The target was the gliding motility protein GldC from Bacteroidota.

Target sequence: MPMKNSEIKLNVGLDENNVPEKITWYAEDSSDKPAEAKGVMLTLWDKKENNTLRIDLWTKEMTVEEMRFFCCQTMLTLSDTFLRATGDAENASVLKEFAANFAKKLSVLK

Starting antibody Fv, with heavy (HC) and light (LC) chains each numbered sequentially: VH: QVQLQQSGPRLVRPSQTLSLTCAISGDSISKKNSIWSWIRQSPSRGLEWLGRTLYNKGFYNKYAVSVESRITVNPDTSRNQFTLQLNSVTPEDTALYYCARIKETILYEQYLDYWGQGTLVTVSS VL: QSALTQPASVSGSPGQSITISCTGTSSDGGGMGKVHWYQQHPDKAPKVLLYETSKRASGVSSRFSGSKSGNTASLTISGLQAEDQADYHCQSLDIDFKPVFGGGTKLTVL

A model of the two together, with the target as the first chain:
């Protein structure tokens, strides 16, 4: 059975102090051309280490308010991913309730 | 070509249950990560998403807050269709009802790429 | 619901360009995400026109284009034609990834 490949690229422009200044991304199946992002949260389950690896980057232009929103949305999507991957509706609901309450506390959700 | 064909009664009395069916051709209701939804439209409220069922090793439902206590979306894999059940209807539920497929992109954006033909349901004595 | 605001009506003459706006009402400083657009002729179901703000659905003329600046998305129709007379709806997702629609815009071709 032939494997189909799909490419996702991230390019990180750094300043003289190695601080992210520009992030561009491209996904072959979704994008016509590269686009800019202010923040990235990338997590990988390393097959060899059996552990989670993380790359968290954000540019100088990312505001605290944008980071709050980004984190809240990320938690909400994580609860959906957990449900889809595990079928564990009860614990997915716990995670979603926490994320929604946290978003309300931060005034990201009304 | 994906097509959604709706059926169901056009007149429902208050306090009864509105029930509509959407039959799918050109696609499968049990395709991994497929999403099948109901929307309604009225002059006063415009388009209003009501709920959906999502297939991924089973069906998972999500509903609009405004109707979540009264709505059920029931998939039927053997007939390749899904139904809307809305309990305890009032005249405010009078609307043009649509089923639609939700296309989910890799960015988790969701839009409605195929729609049924629409069913005008009147809730009246 | 977080409302998407559209003008109730817009008009234009054949050959002209017109723009329909869709503005998010989020109060938390976060921007409106991607916006999708639907065309609805009288007595017919809506049909997707643009998705992810600027991508045209299959078979949609290049006369239709979309963009977004800040909290406002725009649908532009160039070379206006009589058959463009229809209702146009914008749609986005709320923070819980549930679809929300604008109130709709009636385009009249004069």
């Amino acid at each position: 059975m032939p494997m189909k490949n799909s490419e996702i690229k991230l390019n990180v422009g750094l300043d003289e102090n190695n601080v992210p200044e520009k992030i561009t991304w491209y996904a072959e199946d979704s994008s016509d051309k590269p686009a800019e992002a202010k923040g990235v949260m990338l997590t990988l389950w390393d097959k060899k280490e059996n552990n989670t690896l993380r790359i968290d980057l954000w540019t100088k232009e990312m505001t605290v308010e944008e980071m709050r929103f980004f984190c809240c949305q990320t938690m909400l999507t994580l609860s959906d991913t957990f449900l889809r991957a595990t079928g564990d509706a009860e614990n997915a609901s716990v995670l979603k309730e926490f994320a929604a309450n946290f978003a309300k506390k931060l005034s990201v959700l009304k | 070509q994906v097509q959604l064909q709706q059926s169901g009664p056009r007149l429902v009395r208050p306090s009864q249950t509105l029930s509509l069916t959407c039959a799918i051709s050109g696609d499968s209701i049990s395709k991994k990560n497929s999403i099948w939804s109901w929307i309604r439209q009225s002059p006063s409220r415009g388009l209003e998403w009501l709920g959906r069922t999502l297939y991924n090793k089973g069906f998972y439902n999500k509903y609009a807050v405004s109707v979540e206590s009264r709505i059920t979306v029931n998939p039927d894999t053997s007939r390749n269709q899904f139904t809307l059940q809305l309990n305890s209807v009032t005249p405010e539920d009078t609307a043009l009802y649509y089923c639609a497929r939700i296309k989910e992109t890799i960015l988790y954006e969701q839009y409605l790429d195929y729609w049924g033909q629409g069913t005008l349901v009147t809730v009246s004595s | 619901q977080s409302a998407l605001t559209q003008p109730a009506s817009v008009s234009g003459s054949p050959g002209q360009s017109i723009t329909i706006s869709c503005t998010g009402t989020s109060s938390d400083g976060g921007g409106m995400g991607k916006v999708h657009w639907y065309q609805q002729h009288p007595d017919k179901a809506p049909k997707v026109l643009l998705y992810e703000t600027s991508k045209r659905a299959s078979g949609v003329s290049s006369r239709f284009s979309g963009s977004k600046s800040g909290n406002t998305a725009s649908l532009t129709i160039s070379g206006l034609q009589a058959e463009d007379q229809a209702d146009y709806h914008c749609q986005s997702l709320d923070i819980d990834f549930k679809p929300v629609f604008g109130g709709g815009t009636k385009l009249t071709v004069l």

All structures and binding outcomes described here were predicted by a model rather than measured.

The first design was LC S27D/K55L, and honestly, its predicted binding looked like a wash. LC Lys55 had rested against the target's Ser30 and hydrogen-bonded to its backbone. Leucine kept the packing without the bond, while LC position 27 only grazed target Lys110 either way. That bond seemed to matter little, unless the edits offset each other. The starting design remained the parent.

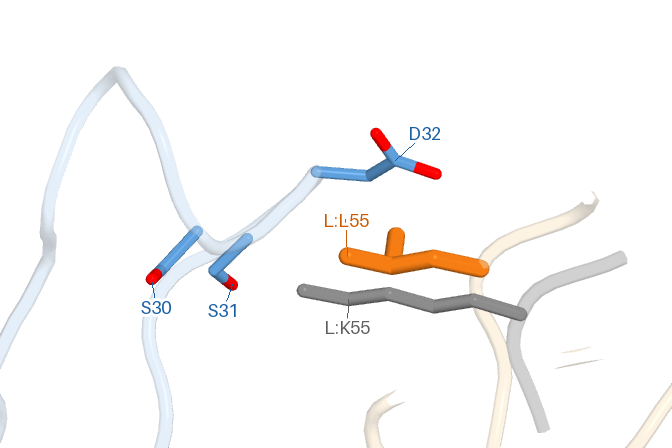
LC K55L beside target Ser30, Ser31 and Asp32, with the old side chain in gray, the new one in orange and target residues in blue. Throughout, dashed lines are the polar contacts of just the one model drawn; only those that persist from model to model count as bonds in the text.

The computed binding outcome for LC D28M, set against the parent, was a draw. The aspartate had brushed target Val108, and methionine lay against target Glu65 instead. The new contact brought no evident benefit, and the edit was dropped.

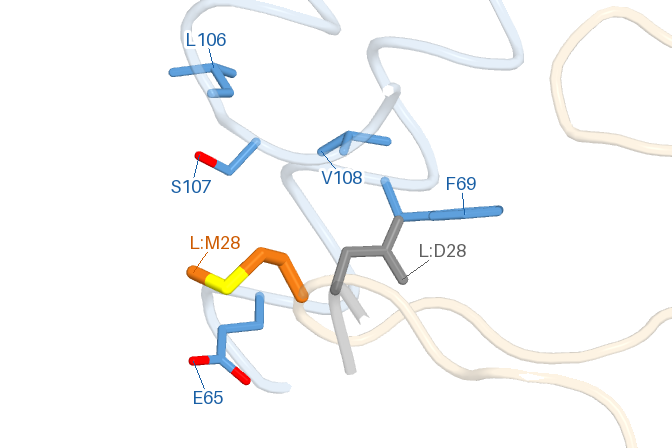
LC D28M with target Glu65, Phe69 and Val108.

In the LC I95F design, the binder's modelled hold on the target was stronger. Isoleucine at this CDR-L3 position had touched the target's Gln73, Leu76 and Val108. Phenylalanine kept those partners and reached target Phe69, Cys72, Ala103 and Leu109, while its backbone hydrogen-bonded to Gln73. The ring probably filled this largely hydrophobic patch more completely, outweighing a lost hydrogen bond from HC Asn56 to the backbone of target Arg84. This design became the parent.

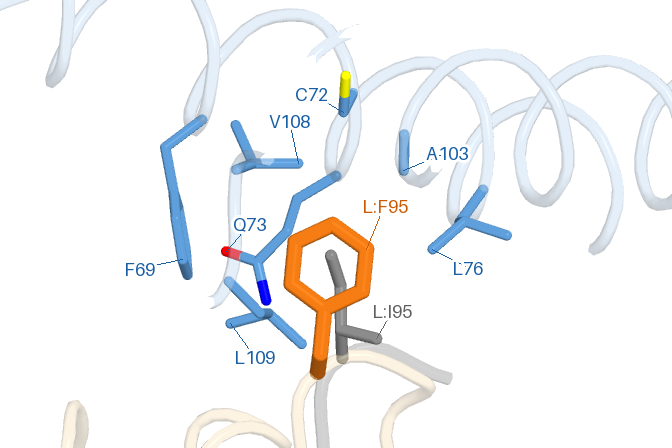
LC I95F among target Phe69, Cys72, Gln73, Leu76, Ala103, Val108 and Leu109.

Introduced into that parent, LC F95S severely compromised the predicted affinity. Where the ring had been seated against the target's helices, the model could no longer place the binder reliably. A small, polar serine presumably left the hydrophobic patch uncovered, and LC Phe95 stayed.

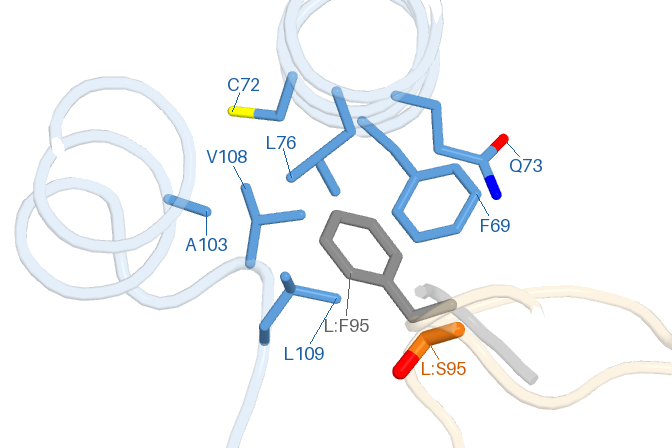
LC F95S with target Phe69, Gln73, Leu76 and their neighbors.

LC D28W looked, frankly, no different from the parent in predicted binding. The aspartate had skimmed target Leu109, whereas tryptophan spread over target Glu65, Glu66 and Phe69. Meanwhile LC Met32, also in CDR-L1, lost its own contact with Phe69, so the edit may simply have traded one contact for another. It was not kept.

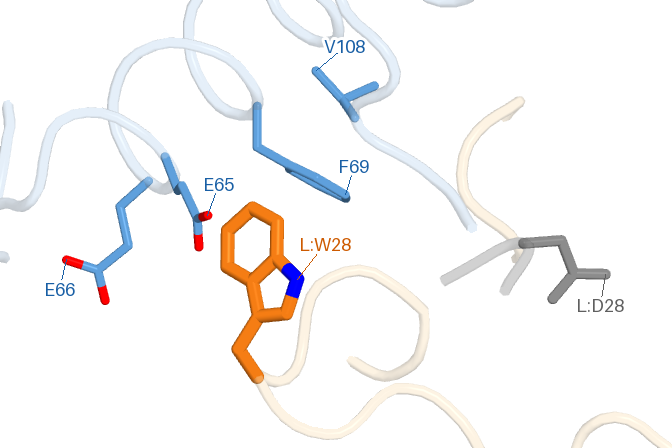
LC D28W near target Glu65, Glu66 and Phe69, with the parent laid onto the new pose.

For HC L54Y/N56D with LC A57P, the computed result was a loss of binding relative to the parent. In CDR-H2, HC Tyr54 leaned on target Arg84, which leucine had hardly reached, but HC Asp56 gave up most of asparagine's contact with it, despite the complementary charge. LC position 57 had no lasting target contact before or after. No single edit could be blamed, and all were discarded.

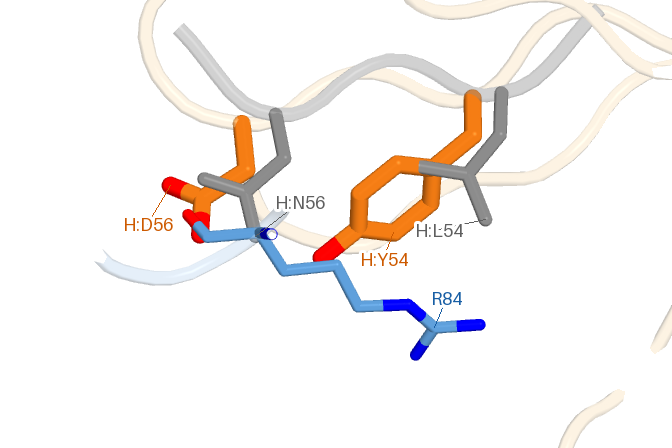
HC L54Y/N56D around target Arg84.

With HC I106N and LC F95Q together, the expected grip on the target was far weaker. HC Ile106 had only grazed target Asp29, while LC Phe95 had covered the hydrophobic patch, and with both replaced the binder found no dependable pose. Given the serine result, losing the ring was the likelier cause, though this design did not separate the edits. The parent stood.

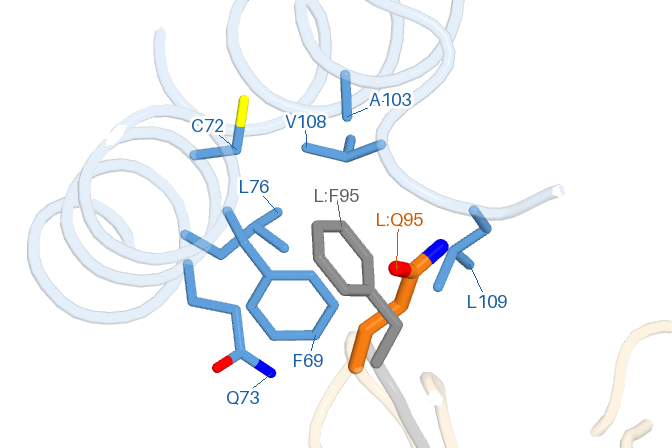
LC F95Q laid onto the parent's pose, among target Phe69, Gln73, Leu76 and Val108.

Combining HC K57N/Q110F with LC M32Y improved the predicted affinity. LC Tyr32 lay against target Phe69, as methionine had. HC Asn57 lost lysine's faint touch on target Ala85, and HC Phe110 stayed as marginal to target Arg84 as glutamine had been. Aromatic pairing with Phe69 might have helped, but the contacts did not really explain the gain or assign it to any one edit. All three were carried forward.

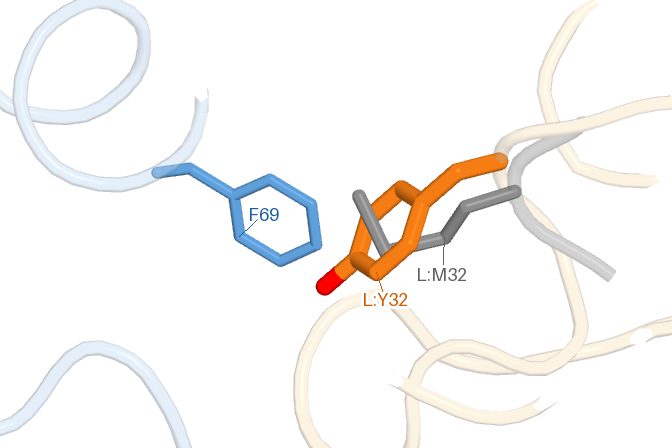
LC M32Y next to target Phe69.

The HC Y108G design honestly looked like a step backward in modelled binding. This CDR-H3 tyrosine had packed against the target's Thr77 and Asp80 and hydrogen-bonded to the latter, and glycine kept none of that. Hydrogen bonds appeared from HC Asn33 to target Arg84 and from LC Ser27 to the backbone of target Lys110, as did a salt bridge from LC Asp96 to target Lys96. They apparently could not replace the tyrosine, which was retained.

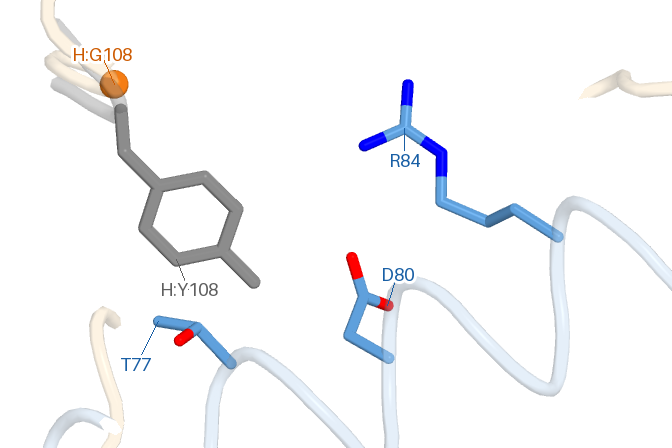
HC Y108G with target Thr77, Asp80 and Arg84.

Against the same parent, the predicted binding outcome for HC Y60G was a loss. The CDR-H2 tyrosine had covered target Leu83, which glycine scarcely reached, and HC Asn56 came away from target Arg84. LC Asp28 picked up target Leu109, and HC Lys62 no longer sat near the like charge of target Lys96, but the lost packing, perhaps with a looser loop, seemed to count for more. The edit was set aside.

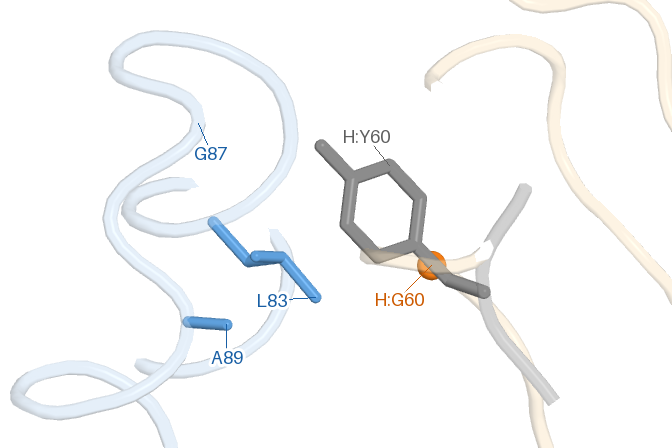
HC Y60G with target Leu83, Gly87 and Ala89.

In the HC N33W design, the computed hold on GldC was weaker. Asparagine and tryptophan both made only glancing contact with target Arg84 from CDR-H1, so the contacts offered no explanation. The parent was unchanged.

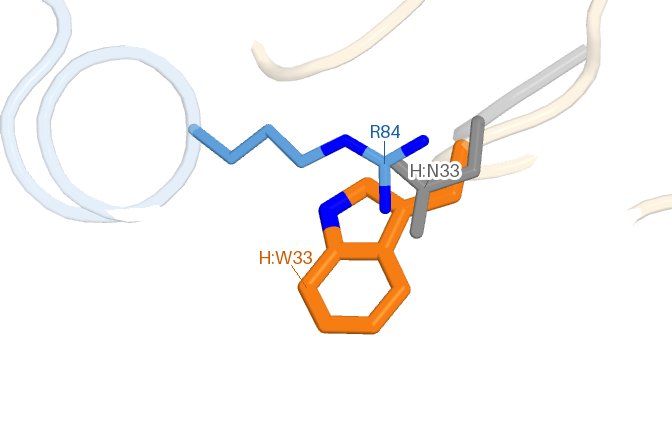
HC N33W near target Arg84.

Restoring isoleucine with LC F95I gave a much poorer predicted affinity. It still touched the target's Phe69, Gln73, Leu76, Val108 and Leu109, but lost Cys72, Ala103 and the backbone hydrogen bond to Gln73. LC Phe97 also slipped off Gln73, and a salt bridge from LC Asp96 to target Lys96 did not compensate. Hydrophobicity alone seemed insufficient here without the ring's reach and shape, so LC Phe95 remained.

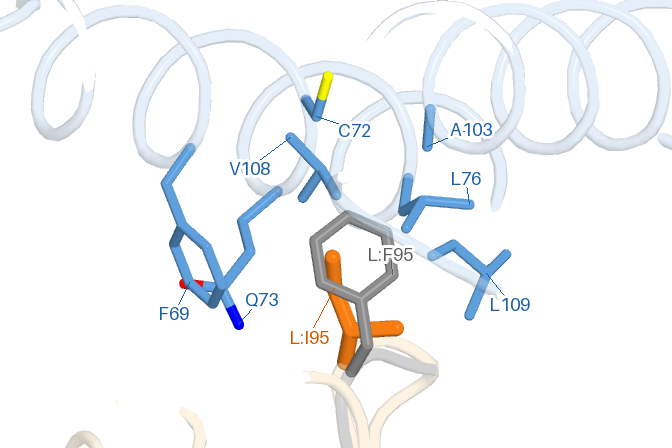
LC F95I among target Phe69, Cys72, Gln73, Leu76 and Ala103.

HC N56S/N57K looked like an improvement in predicted binding. HC Ser56 kept asparagine's packing on target Arg84 and added a hydrogen bond to its backbone. The restored HC Lys57 lay along target Ala85, Thr86 and Gly87, where asparagine had made no stable contact. Nearby, HC Asn33 hydrogen-bonded to Arg84 and HC Leu54 settled against it. The pair probably let CDR-H2 fit the end of this helix more closely, and both edits entered the parent.

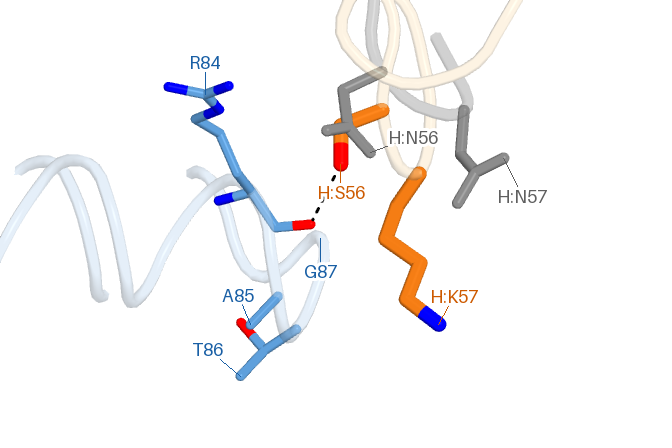
HC N56S/N57K alongside target Arg84, Ala85, Thr86 and Gly87.

The computed outcome for HC Y108D, compared with this new parent, was a large loss of binding. Tyrosine had rested on target Thr77 and hydrogen-bonded to target Asp80, while aspartate barely reached Thr77. Salt bridges formed from HC Lys62 to target Asp80 and from LC Asp96 to target Lys96 without rescuing it. Like glycine, aspartate removed the ring and hydroxyl, and its negative charge near Asp80 may have added a penalty. It was rejected.

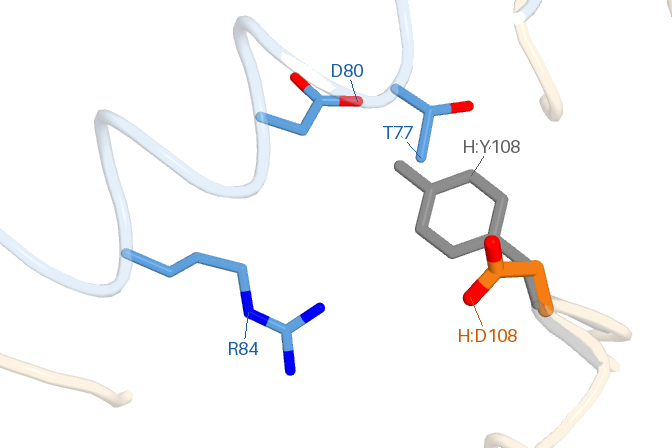
HC Y108D with target Thr77, Asp80 and Arg84.

With LC D96M, the binder was predicted to hold the target more tightly. The aspartate had only skirted target Leu76 and Lys96, whereas methionine packed against target Leu76 and Ala100, plausibly extending the hydrophobic contact beside LC Phe95. HC Ile106 met target Ser30, LC Asp28 met target Leu109, and HC Lys62 was no longer close to target Lys96. Hydrogen bonds from HC Asn33 to target Arg84 and from LC Lys55 to the backbone of target Asp29 disappeared. This design became the parent.

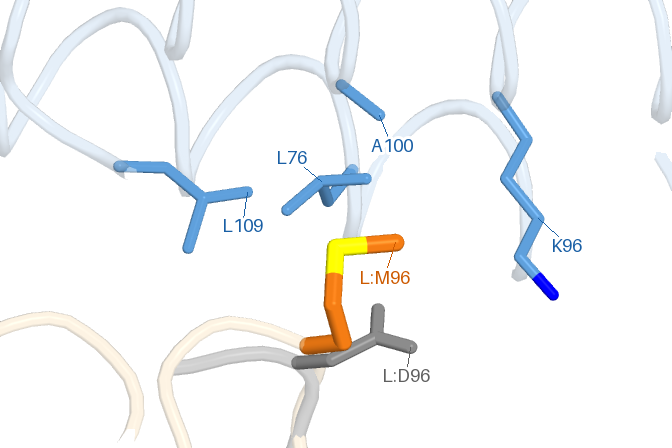
LC D96M with target Leu76, Lys96, Ala100 and Leu109.

Placed in that background, LC Y32L left the expected affinity about the same. Leucine lost tyrosine's contact with target Phe69, and LC Asp28 left target Leu109. Both contacts therefore seemed dispensable, which cast doubt on aromatic pairing as the source of the earlier three-edit gain. The parent was kept.

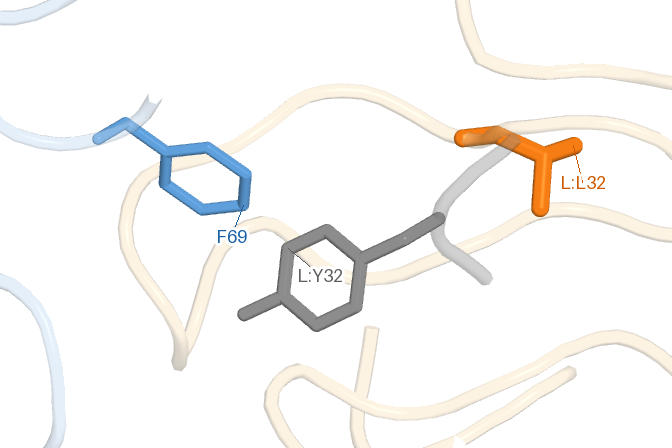
LC Y32L beside target Phe69.

The best design overall carried HC N56S/Q110F and LC M32Y/I95F/D96M. It had a confidently modelled interface and was predicted to bind far better than the start.

Its sequence: VH: QVQLQQSGPRLVRPSQTLSLTCAISGDSISKKNSIWSWIRQSPSRGLEWLGRTLYSKGFYNKYAVSVESRITVNPDTSRNQFTLQLNSVTPEDTALYYCARIKETILYEFYLDYWGQGTLVTVSS VL: QSALTQPASVSGSPGQSITISCTGTSSDGGGYGKVHWYQQHPDKAPKVLLYETSKRASGVSSRFSGSKSGNTASLTISGLQAEDQADYHCQSLDFMFKPVFGGGTKLTVL

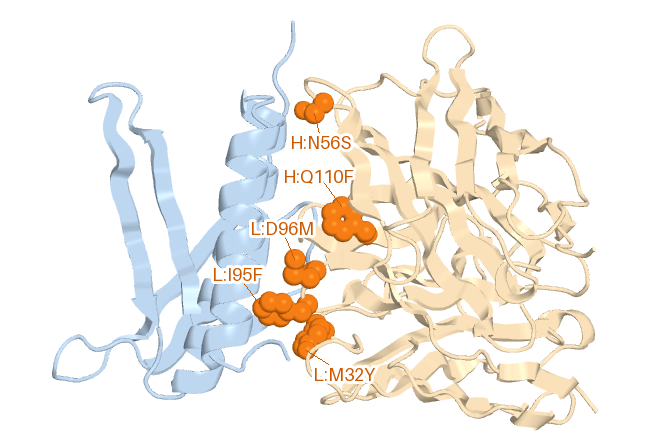
The whole final complex, with the target in pale blue, the binder in pale orange and side chains that differ from the start as orange spheres.

Above all, the predictions favored a hydrophobic CDR-L3 against the surface around target Leu76. That meant phenylalanine at LC 95 reaching target Cys72 and Ala103, methionine rather than aspartate at LC 96, and LC Phe97 alongside. They also favored tyrosine at HC 108, for target Thr77 and Asp80, and at HC 60, for target Leu83. Around target Arg84, which formed a salt bridge with HC Glu104, a small HC Ser56 and a long HC Lys57 were preferred as a pair.

They argued against polar or smaller aliphatic residues at LC 95, glycine in place of either HC tyrosine, aspartate at HC 108 and tryptophan at HC 33. LC positions 27, 28, 32 and 55 seemed tolerant of change, and polar bonds gained elsewhere did not make up for losing a well-seated aromatic ring at LC 95 or HC 108.